Scientist: The target is a bacterial helix-hairpin-helix domain-containing protein: MPFNEQERSALLALKGVGPTVIKRFEEVGIESFEDLAGFDANTIAERVASMLHSNCWKNSPQAKAAITAAITRAKQG

The starting binder is a nanobody: QLQLVESGGGLVQAGGSMRLSCAASRNVDIASYGWHRQAPGKQRELVAKIGPYSSNYADSVKGRFTISRDNTKNTVYLQMNSLKVEDTAVYYCAALDRTLLQRYWGQGTQVTVSS

Predicted starting complex, target first:
């Protein structure tokens, strides 16, 4: 449970941010809102793509939008 | 590369206290430190995480464990109070670098809580 329940619920409320996106954040070491707020979307996308050994998700407009929404939400606290 | 060295583990009776330390081998820009633990037969879990401005804890350790950092020593600490037998695990230090989002792990230190 890296993201706590409040953080996880807030992320799940975002369009395009589901359990798979949250799991990908956690797997690359992003485990709190402060972590999430501290990286730009491109850095997160690149790291997740490296972990997945695939550029398919990173290159999608959906992934960029989801990561950006998550970062924006995390900066609100 | 970055090396993390844990110390402070050992044997302690239930109800006791223990402090873990983790020193980073270089002065690099670290976004956050974390303590994870892995009990026998279980998956590694995040225990506590500390960034520049906040700390987060797993529900199972809230109120008992405190994470802190000393950036002048490149060191992160985990103060563990009111220890329980279920806290028995290998504790791993983790550091998340700010530039590339690369996570580094220590080799772990054993904590054993006896009843």
């Amino acid at each position: 449970m890296p993201f706590n329940e409040q953080e996880r619920s807030a992320l799940l409320a975002l369009k395009g941010v589901g359990p798979t996106v949250i799991k990908r954040f956690e797997e690359v070491g992003i485990e709190s809102f402060e972590d999430l707020a501290g990286f730009d979307a491109n850095t997160i996308a690149e790291r997740v793509a490296s972990m997945l050994h695939s550029n398919c998700w990173k290159n999608s407009p959906q992934a960029k939008a989801a990561i950006t929404a998550a970062i924006t939400r995390a900066k609100q606290g | 590369q970055l090396q993390l060295v844990e110390s402070g583990g050992g044997l302690v009776q239930a109800g006791g206290s223990m402090r873990l330390s983790c020193a980073a081998s270089r002065n690099v820009d670290i976004a956050s430190y974390g303590w994870h633990r892995q009990a026998p037969g279980k998956q590694r879990e995040l225990v506590a995480k500390i960034g520049p401005y906040s700390s987060n804890y797993a529900d199972s350790v809230k109120g008992r464990f405190t994470i802190s950092r000393d950036n002048t020593k490149n060191t992160v600490y985990l103060q563990m109070n009111s220890l329980k037998v279920e806290d028995t695990a290998v504790y791993y230090c983790a550091a998340l670098d700010r530039t590339l989002l690369q996570r580094y792990w220590g080799q772990g230190t054993q904590v054993t809580v006896s009843s």

Where do they meet?

Colleague: The structures and binding changes here all come from computational prediction, not laboratory measurement. Numbering runs sequentially along each chain, without an antibody scheme.

The target's site spans helices and loops, with an acidic stretch of Glu31, Glu34 and Asp35 beside a largely nonpolar patch of Val28, Ile30, Phe39, Thr43 and Ile44, edged by Arg47. The binder's CDR1 and CDR2 contact the acidic stretch, with CDR1 also touching Phe39. CDR3 covers the nonpolar patch and reaches Glu31.

Scientist: Call the best design so far the parent sequence. Where does the R103Y variant stand against it?

Colleague: Far behind in predicted binding. Arg103 in CDR3 rests against target Gly29 and forms a salt bridge with Glu31. With tyrosine, no reliable binding arrangement emerges, which suggests the charge pairing matters.

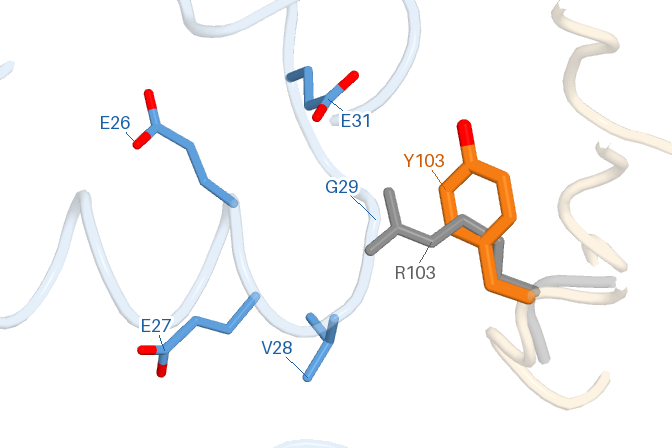
R103Y near target Val28, Gly29 and Glu31, with the old side chain gray, the new one orange and target residues blue. Dashes in these pictures mark polar contacts in a single prediction; the description keeps to bonds found in a majority of the models.

Scientist: What happens to binding with Y53K and R98W together?

Colleague: It is predicted to weaken. Tyr53 in CDR2 lies against target Glu34 and hydrogen-bonds to it through the backbone, while Arg98 in CDR3 only grazes target Phe39. The variant cannot be placed with confidence, and neither mutation can be blamed alone.

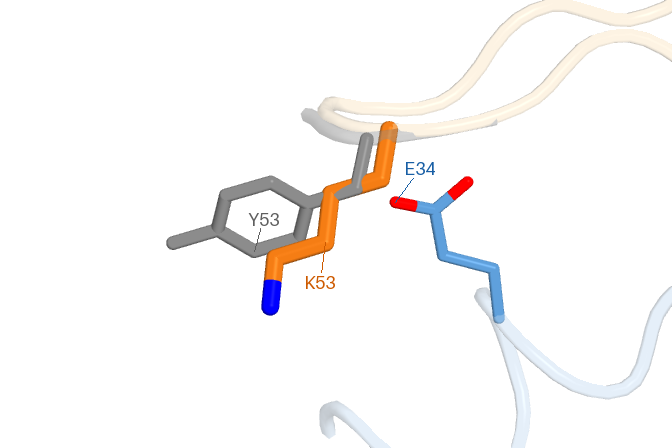
Y53K beside target Glu34.

Scientist: Does the Q102R variant lose or gain affinity?

Colleague: It loses predicted affinity. Gln102 in CDR3 just brushes target Arg47. An arginine there may repel that positive charge, though the variant's placement is too uncertain to show it.

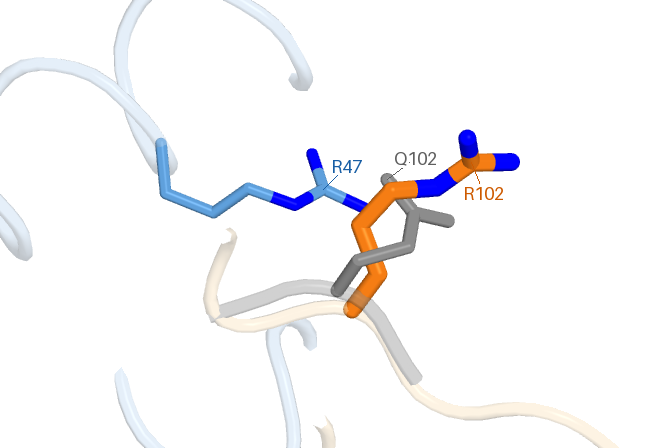
Q102R beside target Arg47.

Scientist: What happens to affinity when L101R is introduced?

Colleague: Predicted affinity falls sharply. Leu101 in CDR3 nestles among target Val28, Ile30, Phe39, Thr43, Ile44 and Arg47. Arginine yields no dependable complex, probably because it brings a charge into a greasy patch already bordered by a positive residue.

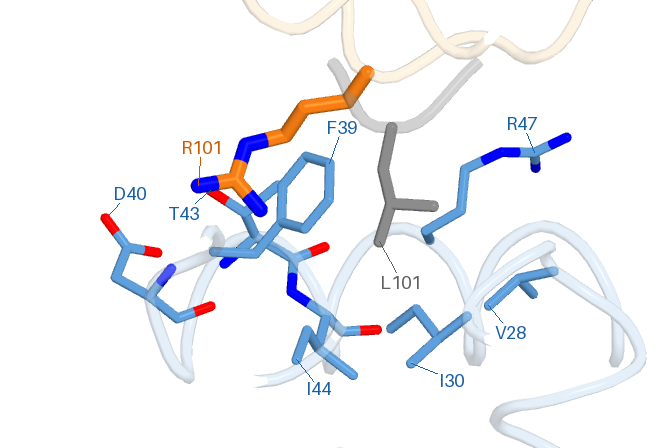
L101R laid onto the earlier pose, near target Val28, Ile30, Phe39 and Arg47.

Scientist: Does R98I undermine what the parent sequence does well?

Colleague: No, it builds on it, with a large predicted gain. Where arginine grazed target Phe39, isoleucine packs against the ring, which seems to suit a compact nonpolar side chain.

The binder also shifts. Its Ala31 gains contact with target Gly38, and its Ser32 and Lys49 with Glu34. Framework Leu46 leaves target Pro2 and Glu31, and binder Lys49 loses its hydrogen bond to the target's Gly29 backbone. R98I is carried forward.

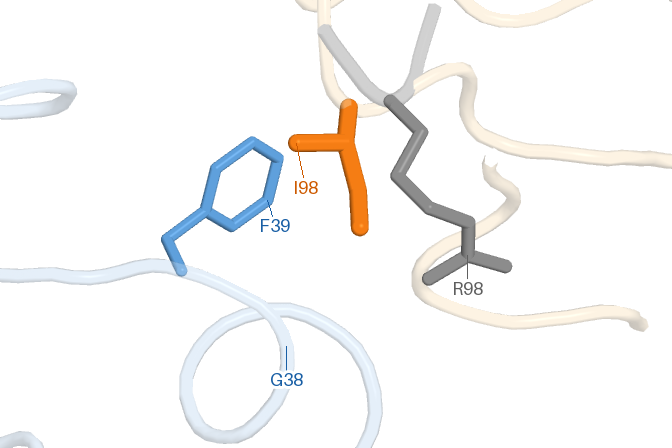
R98I beside target Gly38 and Phe39.

Scientist: Where does D97E stand against this new parent sequence?

Colleague: Ahead in predicted binding, so it is kept too. Glutamate lengthens this CDR3 side chain while preserving its charge. Both versions scarcely reach target Phe39, so the contacts don't explain the gain.

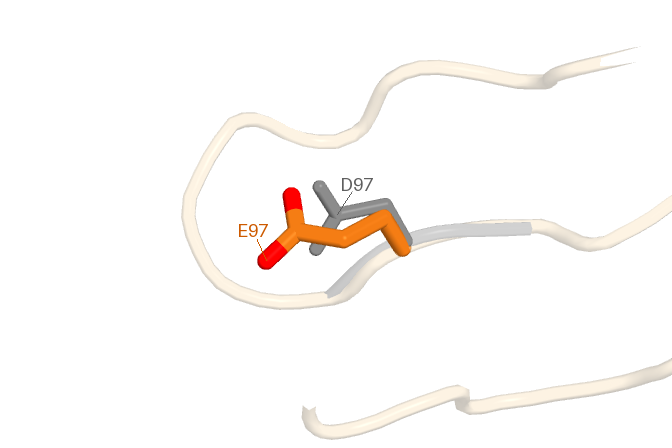
D97E, with no target residue close enough to draw.

Scientist: What happens to binding if we go with I98Q and L101F?

Colleague: Modelled binding gets weaker, so the pair is dropped. Binder Gln98 still lies against target Phe39 and adds a hydrogen bond to the Gly38 backbone. Relative to the parent's leucine, Phe101 gains target Thr43 and Ile44 but loses Gly29. Polarity beside Phe39 may be costly, but this variant doesn't separate the mutations.

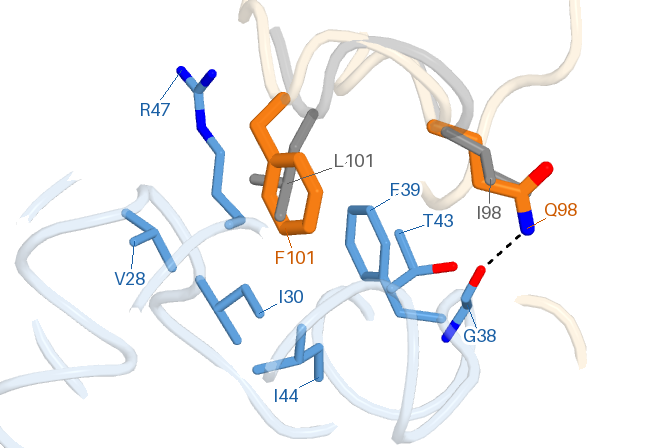
I98Q and L101F near target Gly38, Phe39, Thr43, Ile44 and Arg47.

Scientist: Does the variant with A31L and K49R lose or gain affinity?

Colleague: It loses a great deal, by prediction. In CDR1, residue 31 trades target Gly38 for Asp35 while keeping Phe39. In CDR2, Arg49 retains lysine's salt bridge to target Asp35, adds one to Glu34 and hydrogen-bonds to target Ser32. The binder shifts, its Pro52 leaving target Ala37 and Gly38 for Glu34. Extra bulk at either position may disturb the fit despite the added bonds.

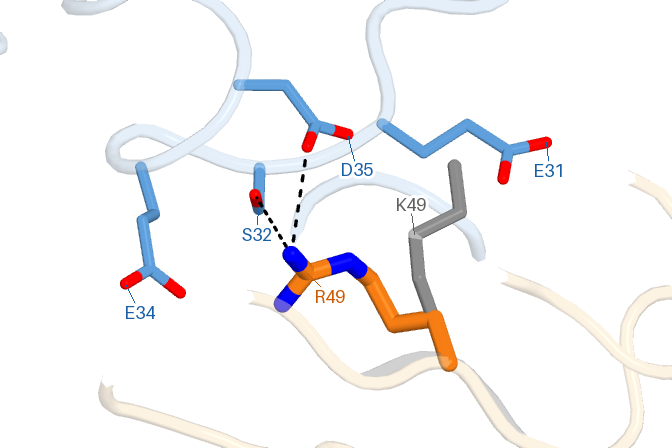
K49R near target Glu31, Ser32, Glu34 and Asp35, with the old binder laid onto the new pose.

Scientist: What happens to affinity with I98N?

Colleague: Computed affinity falls steeply. Binder Ile98 leans on target Phe39, whereas asparagine leaves no trustworthy placement. The side chains are similar in size, so nonpolar character is probably what counts.

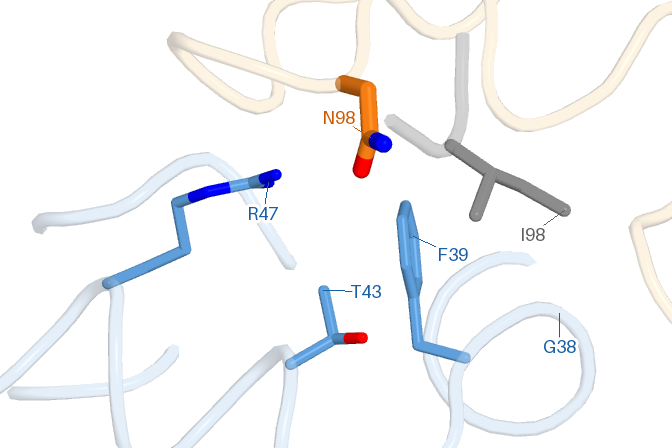
I98N near target Gly38, Phe39, Thr43 and Arg47.

Scientist: Does R103N undermine the parent sequence's binding?

Colleague: Yes, severely, in the prediction. Binder Arg103 now forms salt bridges with target Glu31 and Asp35 and hydrogen-bonds to the Gly29 backbone. Asparagine merely skims Gly29, apparently lacking both the reach and the charge for this acidic stretch.

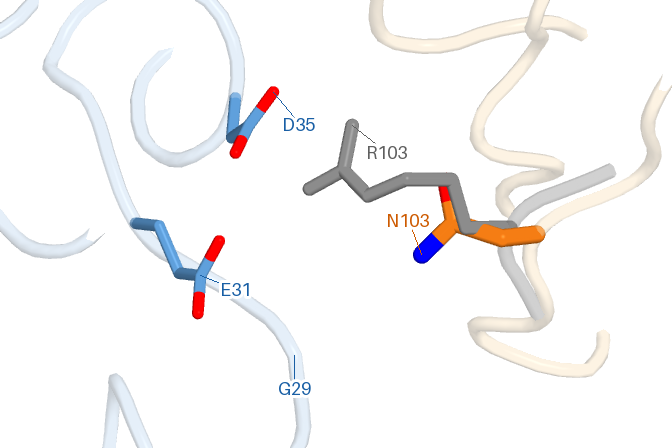
R103N near target Gly29, Glu31 and Asp35.

Scientist: Where does L96W stand relative to the parent sequence?

Colleague: Far behind in expected binding. Leu96 in CDR3 fits against target Asp35 and Phe39. Tryptophan gives no convincing complex, perhaps because its broad, rigid rings cannot fit that space.

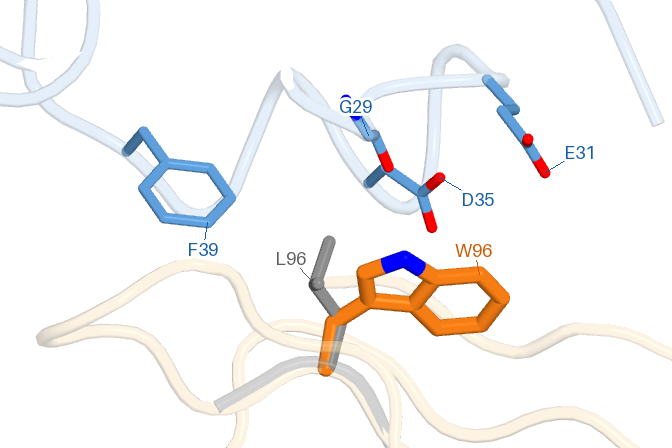
L96W laid onto the earlier pose, near target Gly29, Glu31, Asp35 and Phe39.

Scientist: What happens to binding with N56R plus L101F?

Colleague: It is predicted to improve, and both are carried forward. Asn56 in CDR2 hardly meets target Asn4 and Glu34, but arginine forms salt bridges with Glu7 and Glu34. Binder Phe101 again gives up target Gly29 and reaches Thr43 and Ile44. Elsewhere, binder Lys49 gains a hydrogen bond to target Ser32, and binder Ser54 loses one to Glu34. Charge pairing and fuller packing could each help, but neither mutation is tested alone.

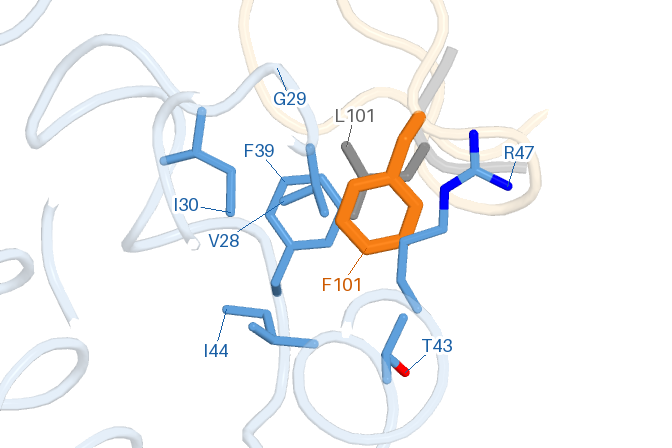
L101F among target Val28, Ile30, Phe39, Thr43, Ile44 and Arg47.

Scientist: Does L96H lose or gain affinity against that parent sequence?

Colleague: It is predicted to lose heavily. Histidine keeps target Phe39 but exchanges Asp35 for Gly29, and binder Arg103 loses its salt bridge to Glu31. Taken with tryptophan, this suggests the position prefers leucine's aliphatic shape to a ring.

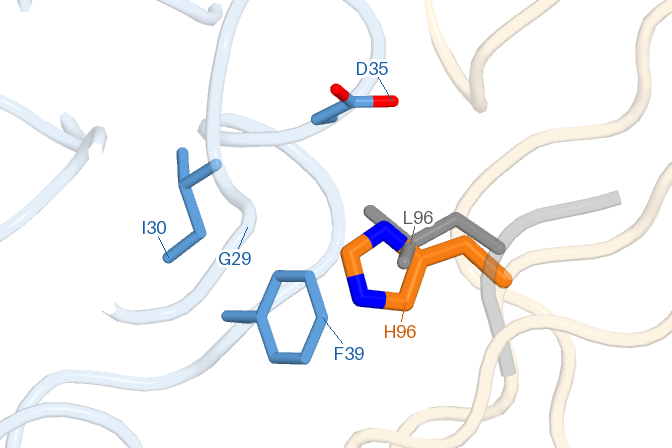
L96H near target Gly29, Ile30, Asp35 and Phe39.

Scientist: What happens to affinity when S32H and S54Y enter the binder?

Colleague: Expected affinity drops a long way. Binder Ser32 tucks against target Glu34 and Asp35, hydrogen-bonding to the latter, while Ser54 in CDR2 lightly touches target Glu34 and Gly77. The variant has no reliable placement. Either larger side chain might crowd the interface.

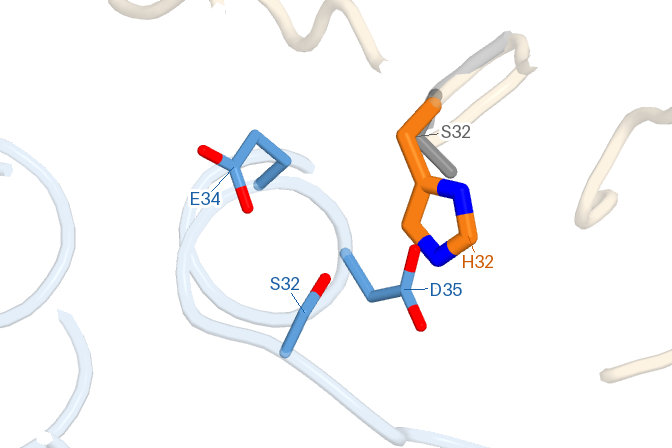
Binder S32H laid onto the earlier pose, near target Ser32, Glu34 and Asp35.

Scientist: Does D29P undermine the parent sequence?

Colleague: No, it keeps pace in predicted binding, though it isn't adopted. Neither residue at this CDR1 position makes a lasting target contact, which may explain the tolerance. Binder Tyr53 picks up target Ala37 without evident benefit.

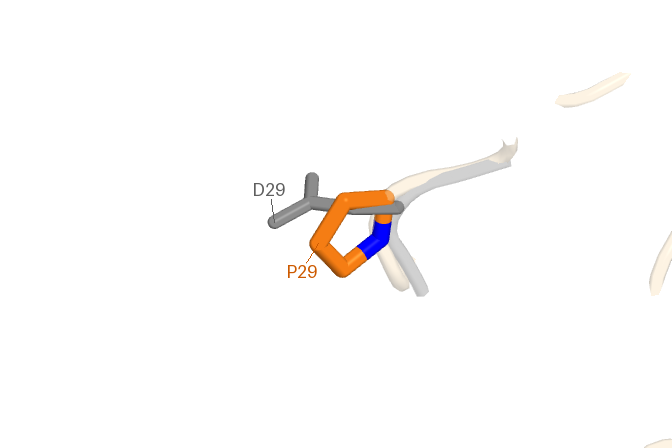
D29P, with no target residue near enough to show.

Scientist: Where does the P52G variant stand?

Colleague: About level in modelled binding, so the parent sequence stays. Pro52 in CDR2 rests on target Ala37 and Gly38, while glycine holds no steady contact. Binder Ala31 also loses its packing against Gly38, and binder Ser32 against Asp35. Those contacts may be dispensable, or offset by binder Tyr53 reaching Ala37.

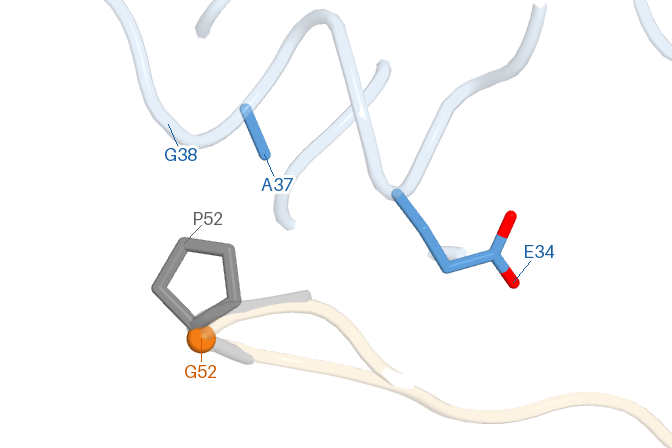
P52G near target Glu34, Ala37 and Gly38.

Scientist: What happens to binding if we go with S55K?

Colleague: It is predicted to stay roughly unchanged, and the mutation isn't kept. Serine and lysine alike only brush target Glu34 from this CDR2 position. A nearby positive charge seems to add little without forming a salt bridge.

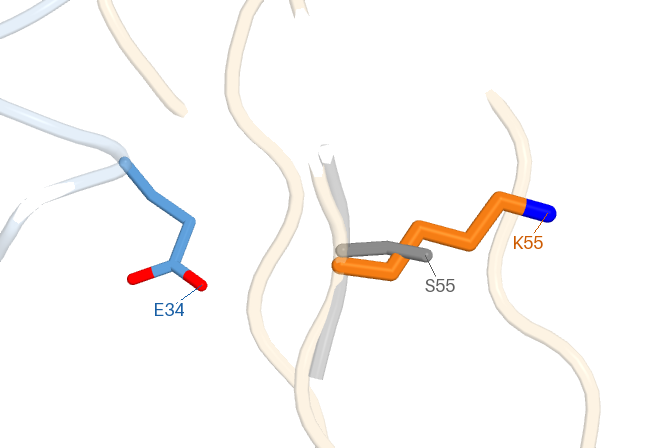
S55K beside target Glu34.

Scientist: Does the variant with L100I and F101I lose or gain affinity?

Colleague: Neither, as computed, so the parent sequence stands. Residue 100 in CDR3 hydrogen-bonds to target Arg47 through its backbone, which isoleucine preserves. Binder Ile101 keeps phenylalanine's partners except target Ile44, suggesting that the patch accepts several hydrophobic shapes.

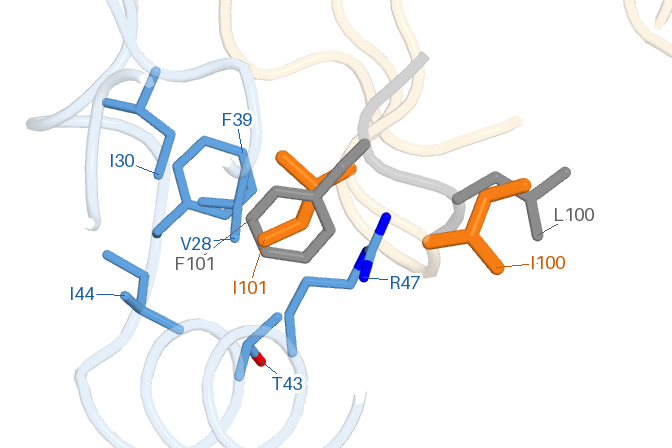
L100I and F101I near target Val28, Ile30, Phe39, Ile44 and Arg47.

Scientist: What happens to affinity with K49L and G51P?

Colleague: Predicted affinity falls greatly, with no credible complex. Binder Lys49 has a salt bridge to target Asp35 and a hydrogen bond to target Ser32, and leucine's side chain can supply neither. Binder Gly51 hardly touches target Glu34, but proline could distort CDR2. Either mutation may be responsible.

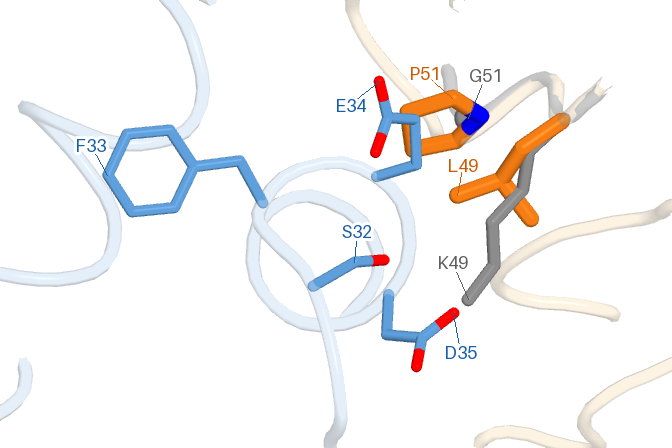
K49L and G51P laid onto the earlier pose, near target Ser32, Phe33, Glu34 and Asp35.

Scientist: Which design comes out best overall?

Colleague: The one carrying N56R, D97E, R98I and L101F. It has a confidently modelled interface and is predicted to bind far better than the start. Its sequence is: QLQLVESGGGLVQAGGSMRLSCAASRNVDIASYGWHRQAPGKQRELVAKIGPYSSRYADSVKGRFTISRDNTKNTVYLQMNSLKVEDTAVYYCAALEITLFQRYWGQGTQVTVSS

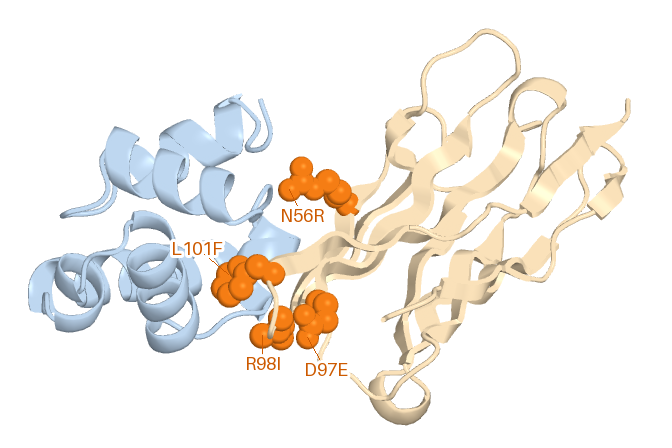
The whole final complex, with the target pale blue, the binder pale orange and side chains that differ from the start as orange spheres.

Scientist: So what does this target want from a binder?

Colleague: The predictions favor hydrophobic CDR3 side chains around target Phe39: leucine at 96, isoleucine at 98, and phenylalanine, leucine or isoleucine at 101. Alongside them, the backbone of binder residue 100 holds target Arg47.

Against the acidic stretch, they favor positive charges placed to form salt bridges. Binder Arg103, facing Glu31 and Asp35, has the clearest support. Binder Lys49 facing Asp35, Arg56 facing Glu7 and Glu34, and the small Ala31 and Ser32 in CDR1 are supported only by paired mutations. Glutamate at binder position 97 is also favored, for reasons the contacts don't reveal.

The predictions argue against rings at binder position 96, polar or charged residues at 98, arginine at 101 or 102, and removing the charge at 103. They also suggest caution with added bulk at 31, 32 and 49, since new contacts need not mean a better fit.